Scientist: The target is a SufE family protein from a Calditrichota bacterium, with this sequence: MTIEEKIEEYADTFSFLEGLDKMEYLVDLAKKAPGLPPEERNEANRVTGCASETWVSVRGTPEDVVIQGDSEALIVKGMLYMLSDTVNHHTRDEILALDEQHLLESYGLGGSITNKRMNGFASALLKIKNQLQKL

The binder is an antibody Fv, which starts as: VH: DVQLQQSGAELVRPGASVKLSCKASGYTFTNYIFHWVKQTPVHGLEWIGAILLDTGLTAYSQKFKGKATKTADKSSSTAYMELRSLTSEDSAVYYCTIPRRSLRGRDYWGQGTLVTVSS VL: DIVMTQSPKSMSMSVGERVTLSCKASENIGNDLSWYQQKPEQSPKLLIYGASNRYTGVPDRFTGSGSATDFTLTLSSVQAEDLADYYCGQYQGRTLTFGAGTKLELK

The predicted pose of the binder on its target:
């Protein structure tokens, strides 16, 4: 399944959900997320520009990337889980092509997420992209 | 591709209940939204409601609140709909469908389940 | 709720004739309109999505058009296998909404 197809599947889900149900679904995703091991919740993985403590970790190869994210805020953790489910086992180049400023709109969350959360998510993806360059 | 297999035809008496099933198989997708549609010659296709497989969150047409109850089993990718207090008005073909609103137009329909309510 | 109004209710045609079916939405739905074909004892099958896009395998004689509130399905040359009921439908928010259908019969 392509990244674009996975984004469209999430967009279908969020189009079904109304009001607070979108946030509750993100919390439910967060509850499924394994998060990061404590040793990876460190300053090197920390996302700056998020109001809540947030971390991202990148591993794998340029041909088979695996990202993980964690956050003290359940909504943010849920969004990072959705991102990981979307992009994992895809190439570095495919992930670098994502538009971090508009990705949440592509998921169908543009009108439902505060600007602060949108900017924090974009910052997380930008940090992931910077880590991907080092693979 | 996704295939929707519905349970078999039902012949039931007034006042009884019936539980219909719809199993999704084929391509493994993580989160289906199952919709249920009633079809009669008089009313055509009528939306009953939907259930999000992953969370069990439901939506109902106002007309069918109290008549229909939806549940799902995530482990088997199966949606259920129970129709209660059956009358002759409930005699219909019932479809499950997974419509896609994306630009790809990937709609899936089950084969339908005929429910006949007779005295 | 959005109301979808289809016309005509039925029509009788000869093979080769041009057919135009109408679907009107009670409010602006953009291009969020699908057309379905249903043959006797079968489930509905998608013909057109996004108002004008033919689904895979749908013959070129089927053309969808329109936007906002007024939509049409045109068969440029009706064939015997096109005998069916035709429905328009749309999917906004949580709900599917269908028109009452048009029955297409051969003379």

Where does it sit on the target?

Colleague: On a mostly helical, acidic surface. Target E5, E8, E9, D12, E18, D21 and D28 accompany a hydrophobic patch of F16, L17, Y25 and L29, with K32 adding a positive charge. All structures and binding outcomes here come from computation, not experiment. HC and LC mark the binder's heavy and light chains, each numbered sequentially.

Scientist: Does HC F29Y/L103P/D107G gain or lose affinity?

Colleague: Neither; predicted affinity is about the same, so the starting design remains our baseline. In CDR-H1, HC Y29 lies against target M1 and E9, where phenylalanine has no stable contact. In CDR-H3, HC L103 and D107 have no steady partners, and of their replacements only the proline grazes target E8. Hydrogen bonds appear elsewhere without a net benefit.

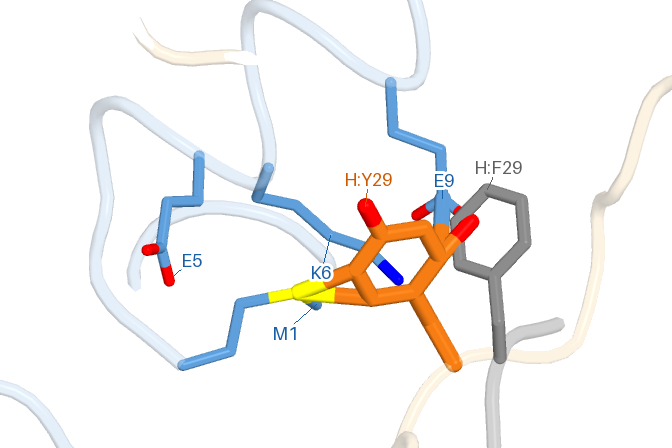
HC F29Y is shown near target M1, E5, K6 and E9, with the old side chain gray, the new one orange and target residues blue. Dashes in these pictures mark polar contacts in a single prediction; a bond that most other predictions lack is treated as absent in the text.

Scientist: Does HC F29K/A50M/L57F favour binding or disfavour it?

Colleague: It strongly disfavours predicted binding. In the baseline's CDR-H2, HC A50 rests on target F16 and HC L57 on target D21. The variant cannot be placed reliably. Larger side chains may crowd this region, but their effects are inseparable from the lysine's.

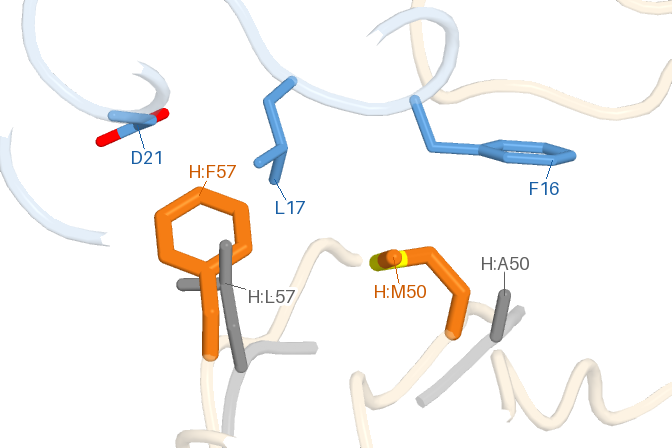
HC L57F and A50M are shown with target F16, L17 and D21.

Scientist: Is HC F29Y/D54R worth pursuing?

Colleague: Yes, it is predicted to bind better and becomes the baseline. HC Y29 brings a hydroxyl group and hydrogen-bonds to target E9. In CDR-H2, HC D54R trades a salt bridge to target K32 for one to D28, and lies against target Y25. These gains seem to outweigh placing two positive charges close together and losing the contact between HC A50 and target F16.

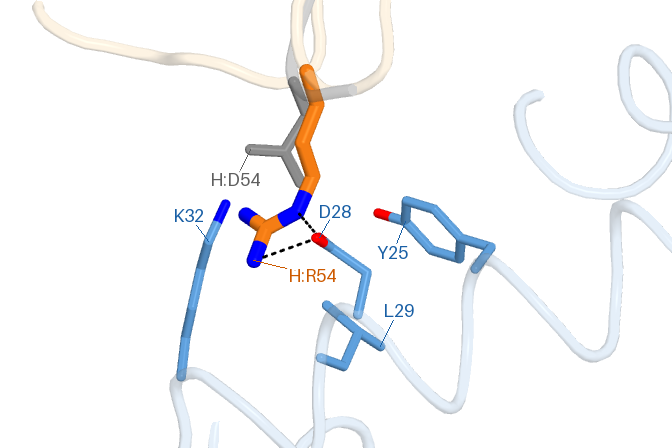
HC D54R is shown with target Y25, D28, L29 and K32.

Scientist: Is HC I33M/L103F/R104K predicted to improve on that baseline?

Colleague: No, it is a large step backward. In CDR-H1, HC M33 keeps isoleucine's contact with target F16 and adds D12. However, CDR-H3 loses both the backbone hydrogen bond from HC L103 to target E8 and the salt bridge from HC R104 to target E5. The binder shifts, and HC R54 leaves target Y25 and D28. No single replacement can be blamed.

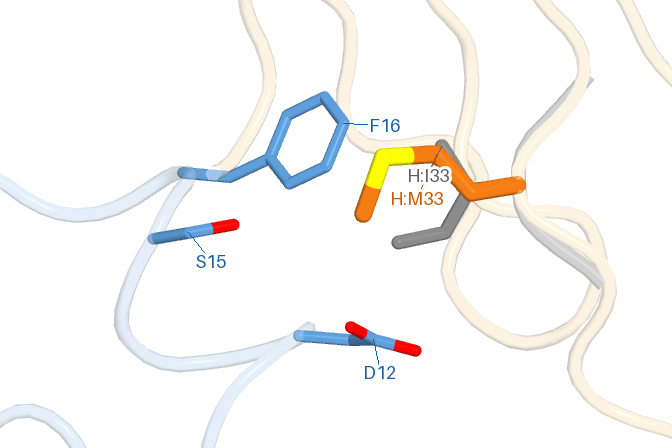
HC I33M is shown with target D12, S15 and F16, with the old binder laid onto the new pose.

Scientist: Does LC Y91W reduce affinity?

Colleague: Yes, predicted affinity falls sharply. In the baseline, this CDR-L3 tyrosine touches and hydrogen-bonds to target D12. Tryptophan, bulkier and without the hydroxyl, holds no lasting contact. LC R94 also loses its hydrogen bond to the target F16 backbone, suggesting that the disturbance spreads along the loop.

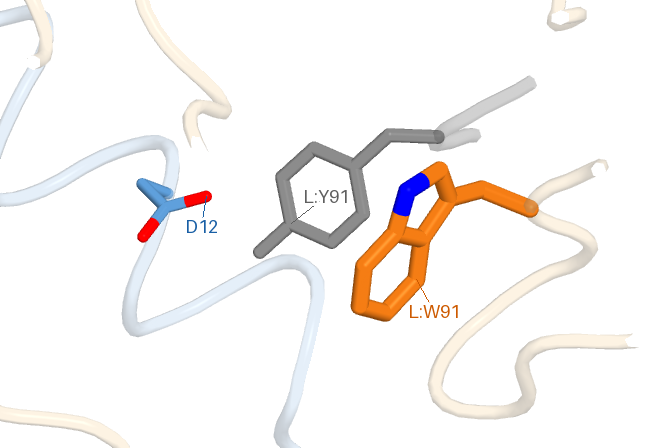
LC Y91W is shown with target D12.

Scientist: Tell me whether HC L57A gains or loses affinity.

Colleague: It gains predicted affinity and becomes the baseline. Leucine presses against target D21, whereas alanine only brushes F16, L17 and D21. Other residues settle in: HC N31 against target Y25, HC A50 against target F16 and HC L52 against target L17. HC R54 also sits clear of target K32. Trimming a greasy side chain beside a carboxylate may let its neighbours fit more closely.

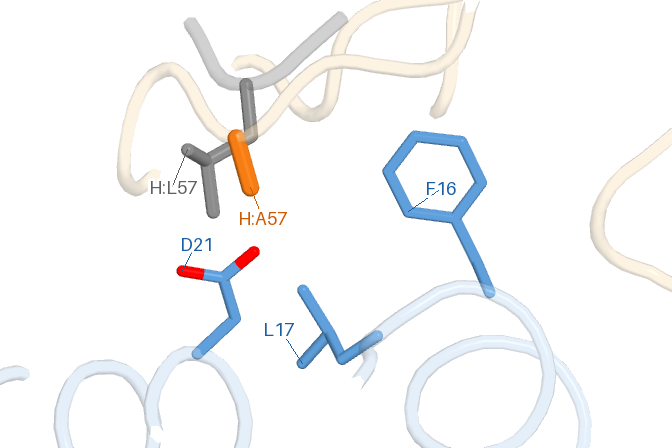
HC L57A is shown with target F16, L17 and D21.

Scientist: Does LC R94Y favour binding or disfavour it?

Colleague: It heavily disfavours it in the prediction. This CDR-L3 arginine hydrogen-bonds to the target F16 backbone, lies against F16 and E18, and forms a salt bridge with E18. Tyrosine cannot supply that charge, a plausible cause, though the variant has no dependable placement to inspect.

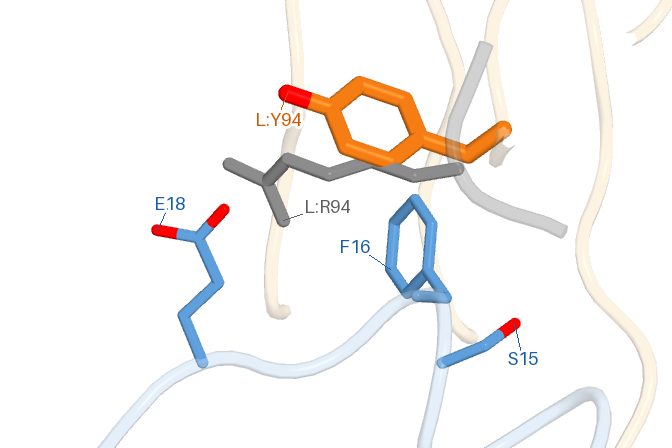
LC R94Y is shown with target S15, F16 and E18.

Scientist: Is HC R54D/S102G with LC D32S worth pursuing?

Colleague: No, it is expected to bind far worse. HC D54 touches and hydrogen-bonds to target Y25, but lacks arginine's contacts with D28 and L29. In CDR-H3, HC S102G loosens the contact with target E8, while LC position 32, in CDR-L1, has no steady partner either way. HC Y29 also loses its bond to target E9. The missing salt bridge to target D28 may contribute, but it is not isolated.

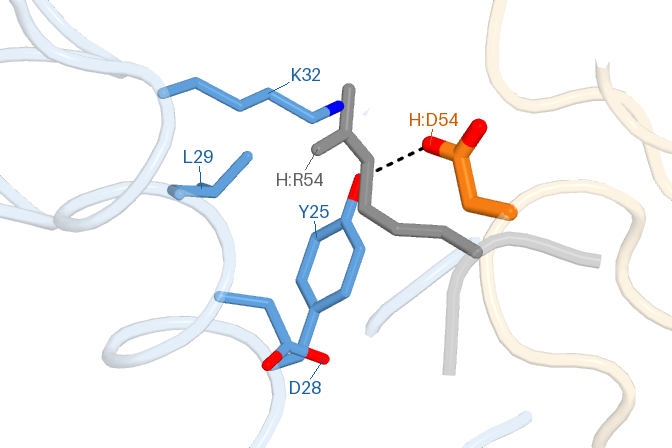
HC R54D is shown with target Y25, D28, L29 and K32.

Scientist: Does HC L52T reduce affinity?

Colleague: Yes, computed affinity drops steeply. HC L52, in CDR-H2, nestles among target T13, F16, L17 and Y25. Threonine is shorter and more polar, so it probably cannot fill that hydrophobic space. Its own contacts are unknown because the modelled complex is too uncertain.

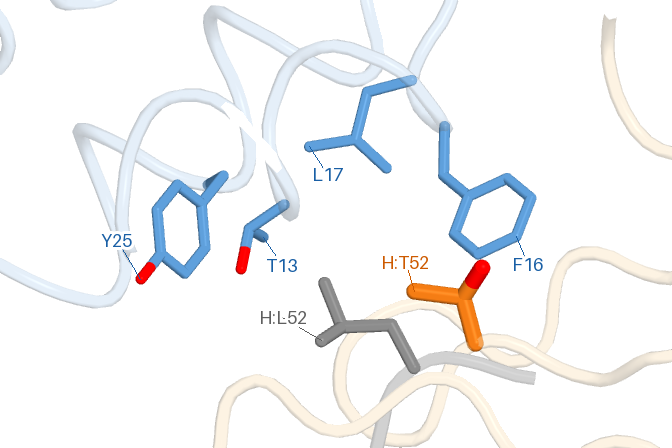
HC L52T is shown with target T13, F16, L17 and Y25.

Scientist: Is HC L103P/R104K/D107G predicted to be an improvement?

Colleague: Yes, an improvement, and it becomes the baseline. HC K104 preserves arginine's packing and salt bridge with target E5. HC P103 gives up the backbone hydrogen bond to target E8, and HC position 107 still has no stable contact. HC N31 and R101 lose hydrogen bonds, and HC R54 is again near target K32, so the contacts do not explain the gain. Proline and glycine might change the loop's preferred shape.

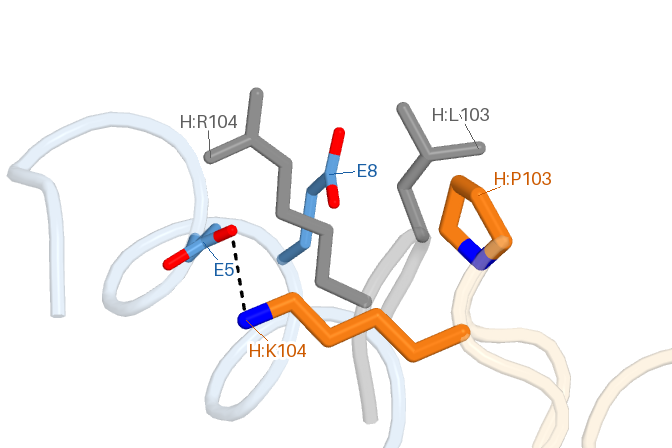
HC R104K and L103P are shown with target E5 and E8.

Scientist: Does HC S102G with LC D32S gain or lose affinity?

Colleague: It loses predicted affinity. HC S102 only skims target D12, and glycine skims E8 and D12. LC position 32 engages nothing consistently before or after, and HC P103 actually gains contact with target E8. The contacts offer no clear reason for the loss.

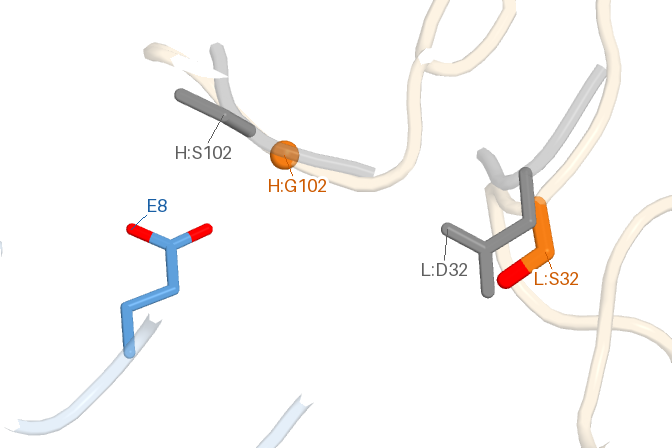
HC S102G and LC D32S are shown with target E8.

Scientist: Does HC R54D with LC R94P favour binding or disfavour it?

Colleague: It greatly disfavours modelled binding, and no trustworthy arrangement emerges. The replacements remove the arginines that pair with target D28 and E18, and proline also constrains the CDR-L3 backbone. Losing both charged anchors is a likely cause, though their shares are unknown.

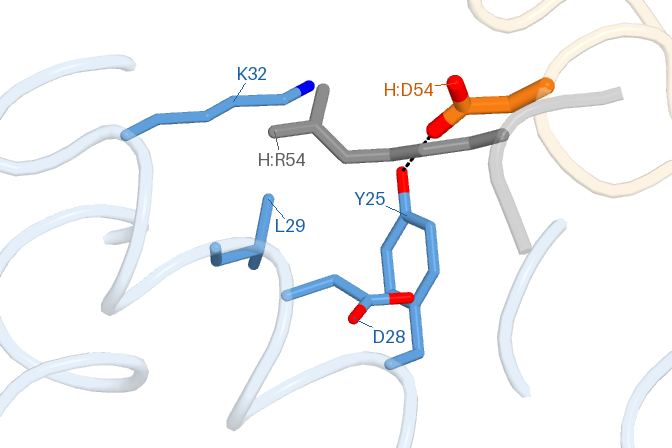
HC R54D is shown with target Y25, D28, L29 and K32.

Scientist: Is HC R54D/S102G/K104R worth pursuing?

Colleague: No, it is predicted to bind worse. HC D54 hydrogen-bonds to target Y25 and pairs with K32 instead of D28. HC G102 has no persistent contact, and HC R104 moves the salt bridge from target E5 to E8. Despite new contacts with target D12 and T13, HC N31 and L52 stop packing against target Y25. Extra polar contacts may not make up for that looser fit.

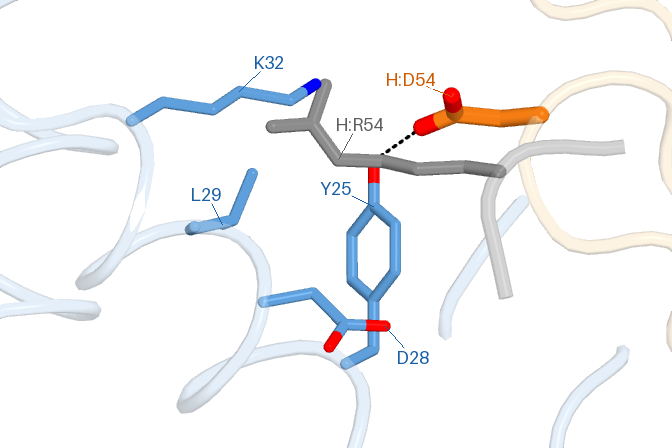
HC R54D is shown with target Y25, D28, L29 and K32.

Scientist: Is HC Y29I predicted to improve on the baseline?

Colleague: No, it is a major step backward. Isoleucine cannot make tyrosine's hydrogen bond to target E9 and hardly reaches it. HC N31, T55 and A57 also lose packing against target Y25, D28 and D21, respectively. The tyrosine may therefore help seat both CDR-H1 and CDR-H2.

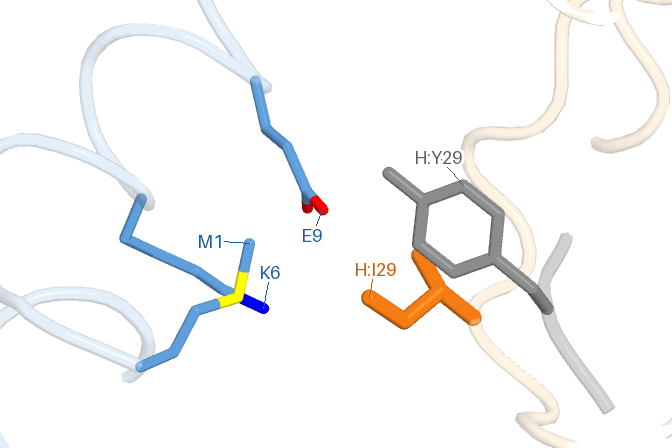
HC Y29I is shown with target M1, K6 and E9.

Scientist: Does HC N31I/L52R reduce affinity?

Colleague: Yes, expected affinity decreases greatly, and the binder's position becomes uncertain. In CDR-H1, HC N31 touches and hydrogen-bonds to target Y25, and isoleucine lacks its polar amide. HC L52R puts a charge where leucine meets the hydrophobic patch. Either mismatch could be responsible.

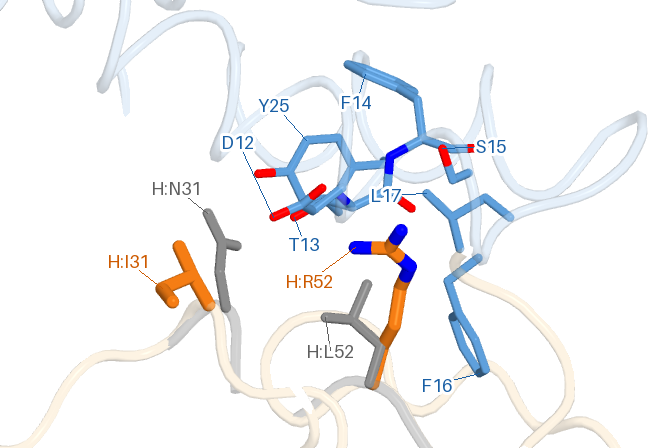
HC L52R and N31I are shown near target T13, F16, L17 and Y25, with the variant laid onto the earlier design's pose.

Scientist: Tell me whether HC R54K gains or loses affinity.

Colleague: It loses affinity in the prediction. Lysine stays near the like charge of target K32 without arginine's salt bridge to D28 or its packing against Y25 and L29. HC N31 and L52 also loosen from target Y25, and HC Y29 loses its bond to target E9. Positive charge alone seems insufficient; arginine's reach and flat guanidinium group probably matter.

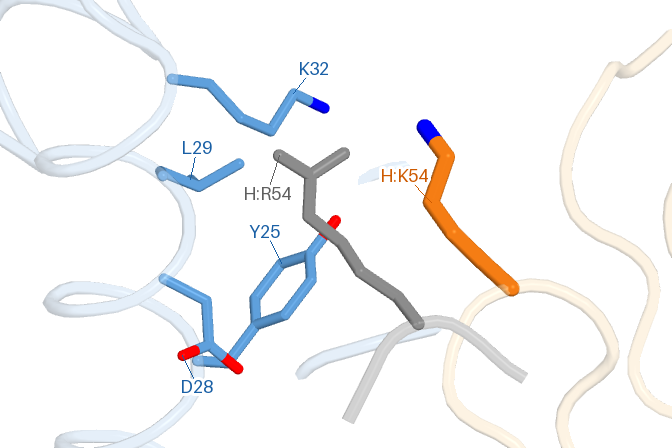
HC R54K is shown with target Y25, D28, L29 and K32.

Scientist: Does HC R54D/K104R with LC T95I favour binding or disfavour it?

Colleague: It disfavours predicted binding. HC D54 hydrogen-bonds to target Y25 but forfeits the bridge to D28, and HC R104 pairs with target E8 in place of E5. LC position 95, in CDR-L3, has no stable contact as either residue. HC Y29 and N31 lose their bonds to target E9 and Y25, and new contacts nearby apparently do not compensate.

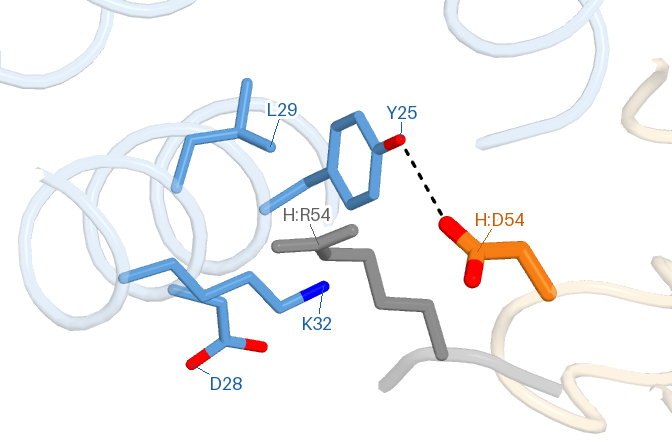
HC R54D is shown with target Y25, D28, L29 and K32.

Scientist: Which design is best overall?

Colleague: The one carrying HC F29Y/D54R/L57A/L103P/R104K/D107G, with LC unchanged. It is predicted to bind far better than the start, and its interface is modelled with confidence. Its sequence is: VH: DVQLQQSGAELVRPGASVKLSCKASGYTYTNYIFHWVKQTPVHGLEWIGAILLRTGATAYSQKFKGKATKTADKSSSTAYMELRSLTSEDSAVYYCTIPRRSPKGRGYWGQGTLVTVSS VL: DIVMTQSPKSMSMSVGERVTLSCKASENIGNDLSWYQQKPEQSPKLLIYGASNRYTGVPDRFTGSGSATDFTLTLSSVQAEDLADYYCGQYQGRTLTFGAGTKLELK

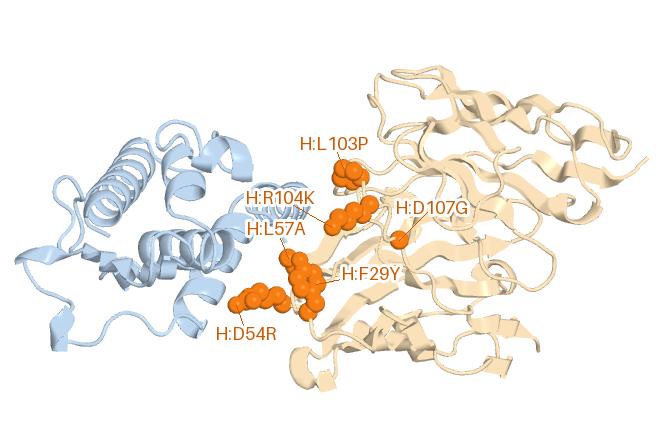
The whole final complex is shown with the target pale blue, the binder pale orange and the side chains that differ from the start as orange spheres.

Scientist: What does this target want from a binder?

Colleague: The predictions favour a snug hydrophobic centre ringed by specific polar contacts. HC L52 fills the patch around target F16, L17 and Y25, with HC I33, A50 and A59 also against target F16, and a small alanine is preferred at HC 57. Around them, the favoured residues are tyrosine at HC 29 for target E9, arginine at HC 54 for target Y25 and D28, tyrosine at LC 91 near target D12, and arginine at LC 94 for target F16 and E18. HC N31 bonds to target Y25 and HC K104 pairs with target E5, though neither is tested alone, and HC P103, K104 and G107 are supported only as a set.

The predictions argue against polar or charged replacements at HC 52, bulk at HC 57, and giving up those tyrosines or arginines. Even similar residues, such as lysine at HC 54 or tryptophan at LC 91, are expected to weaken binding.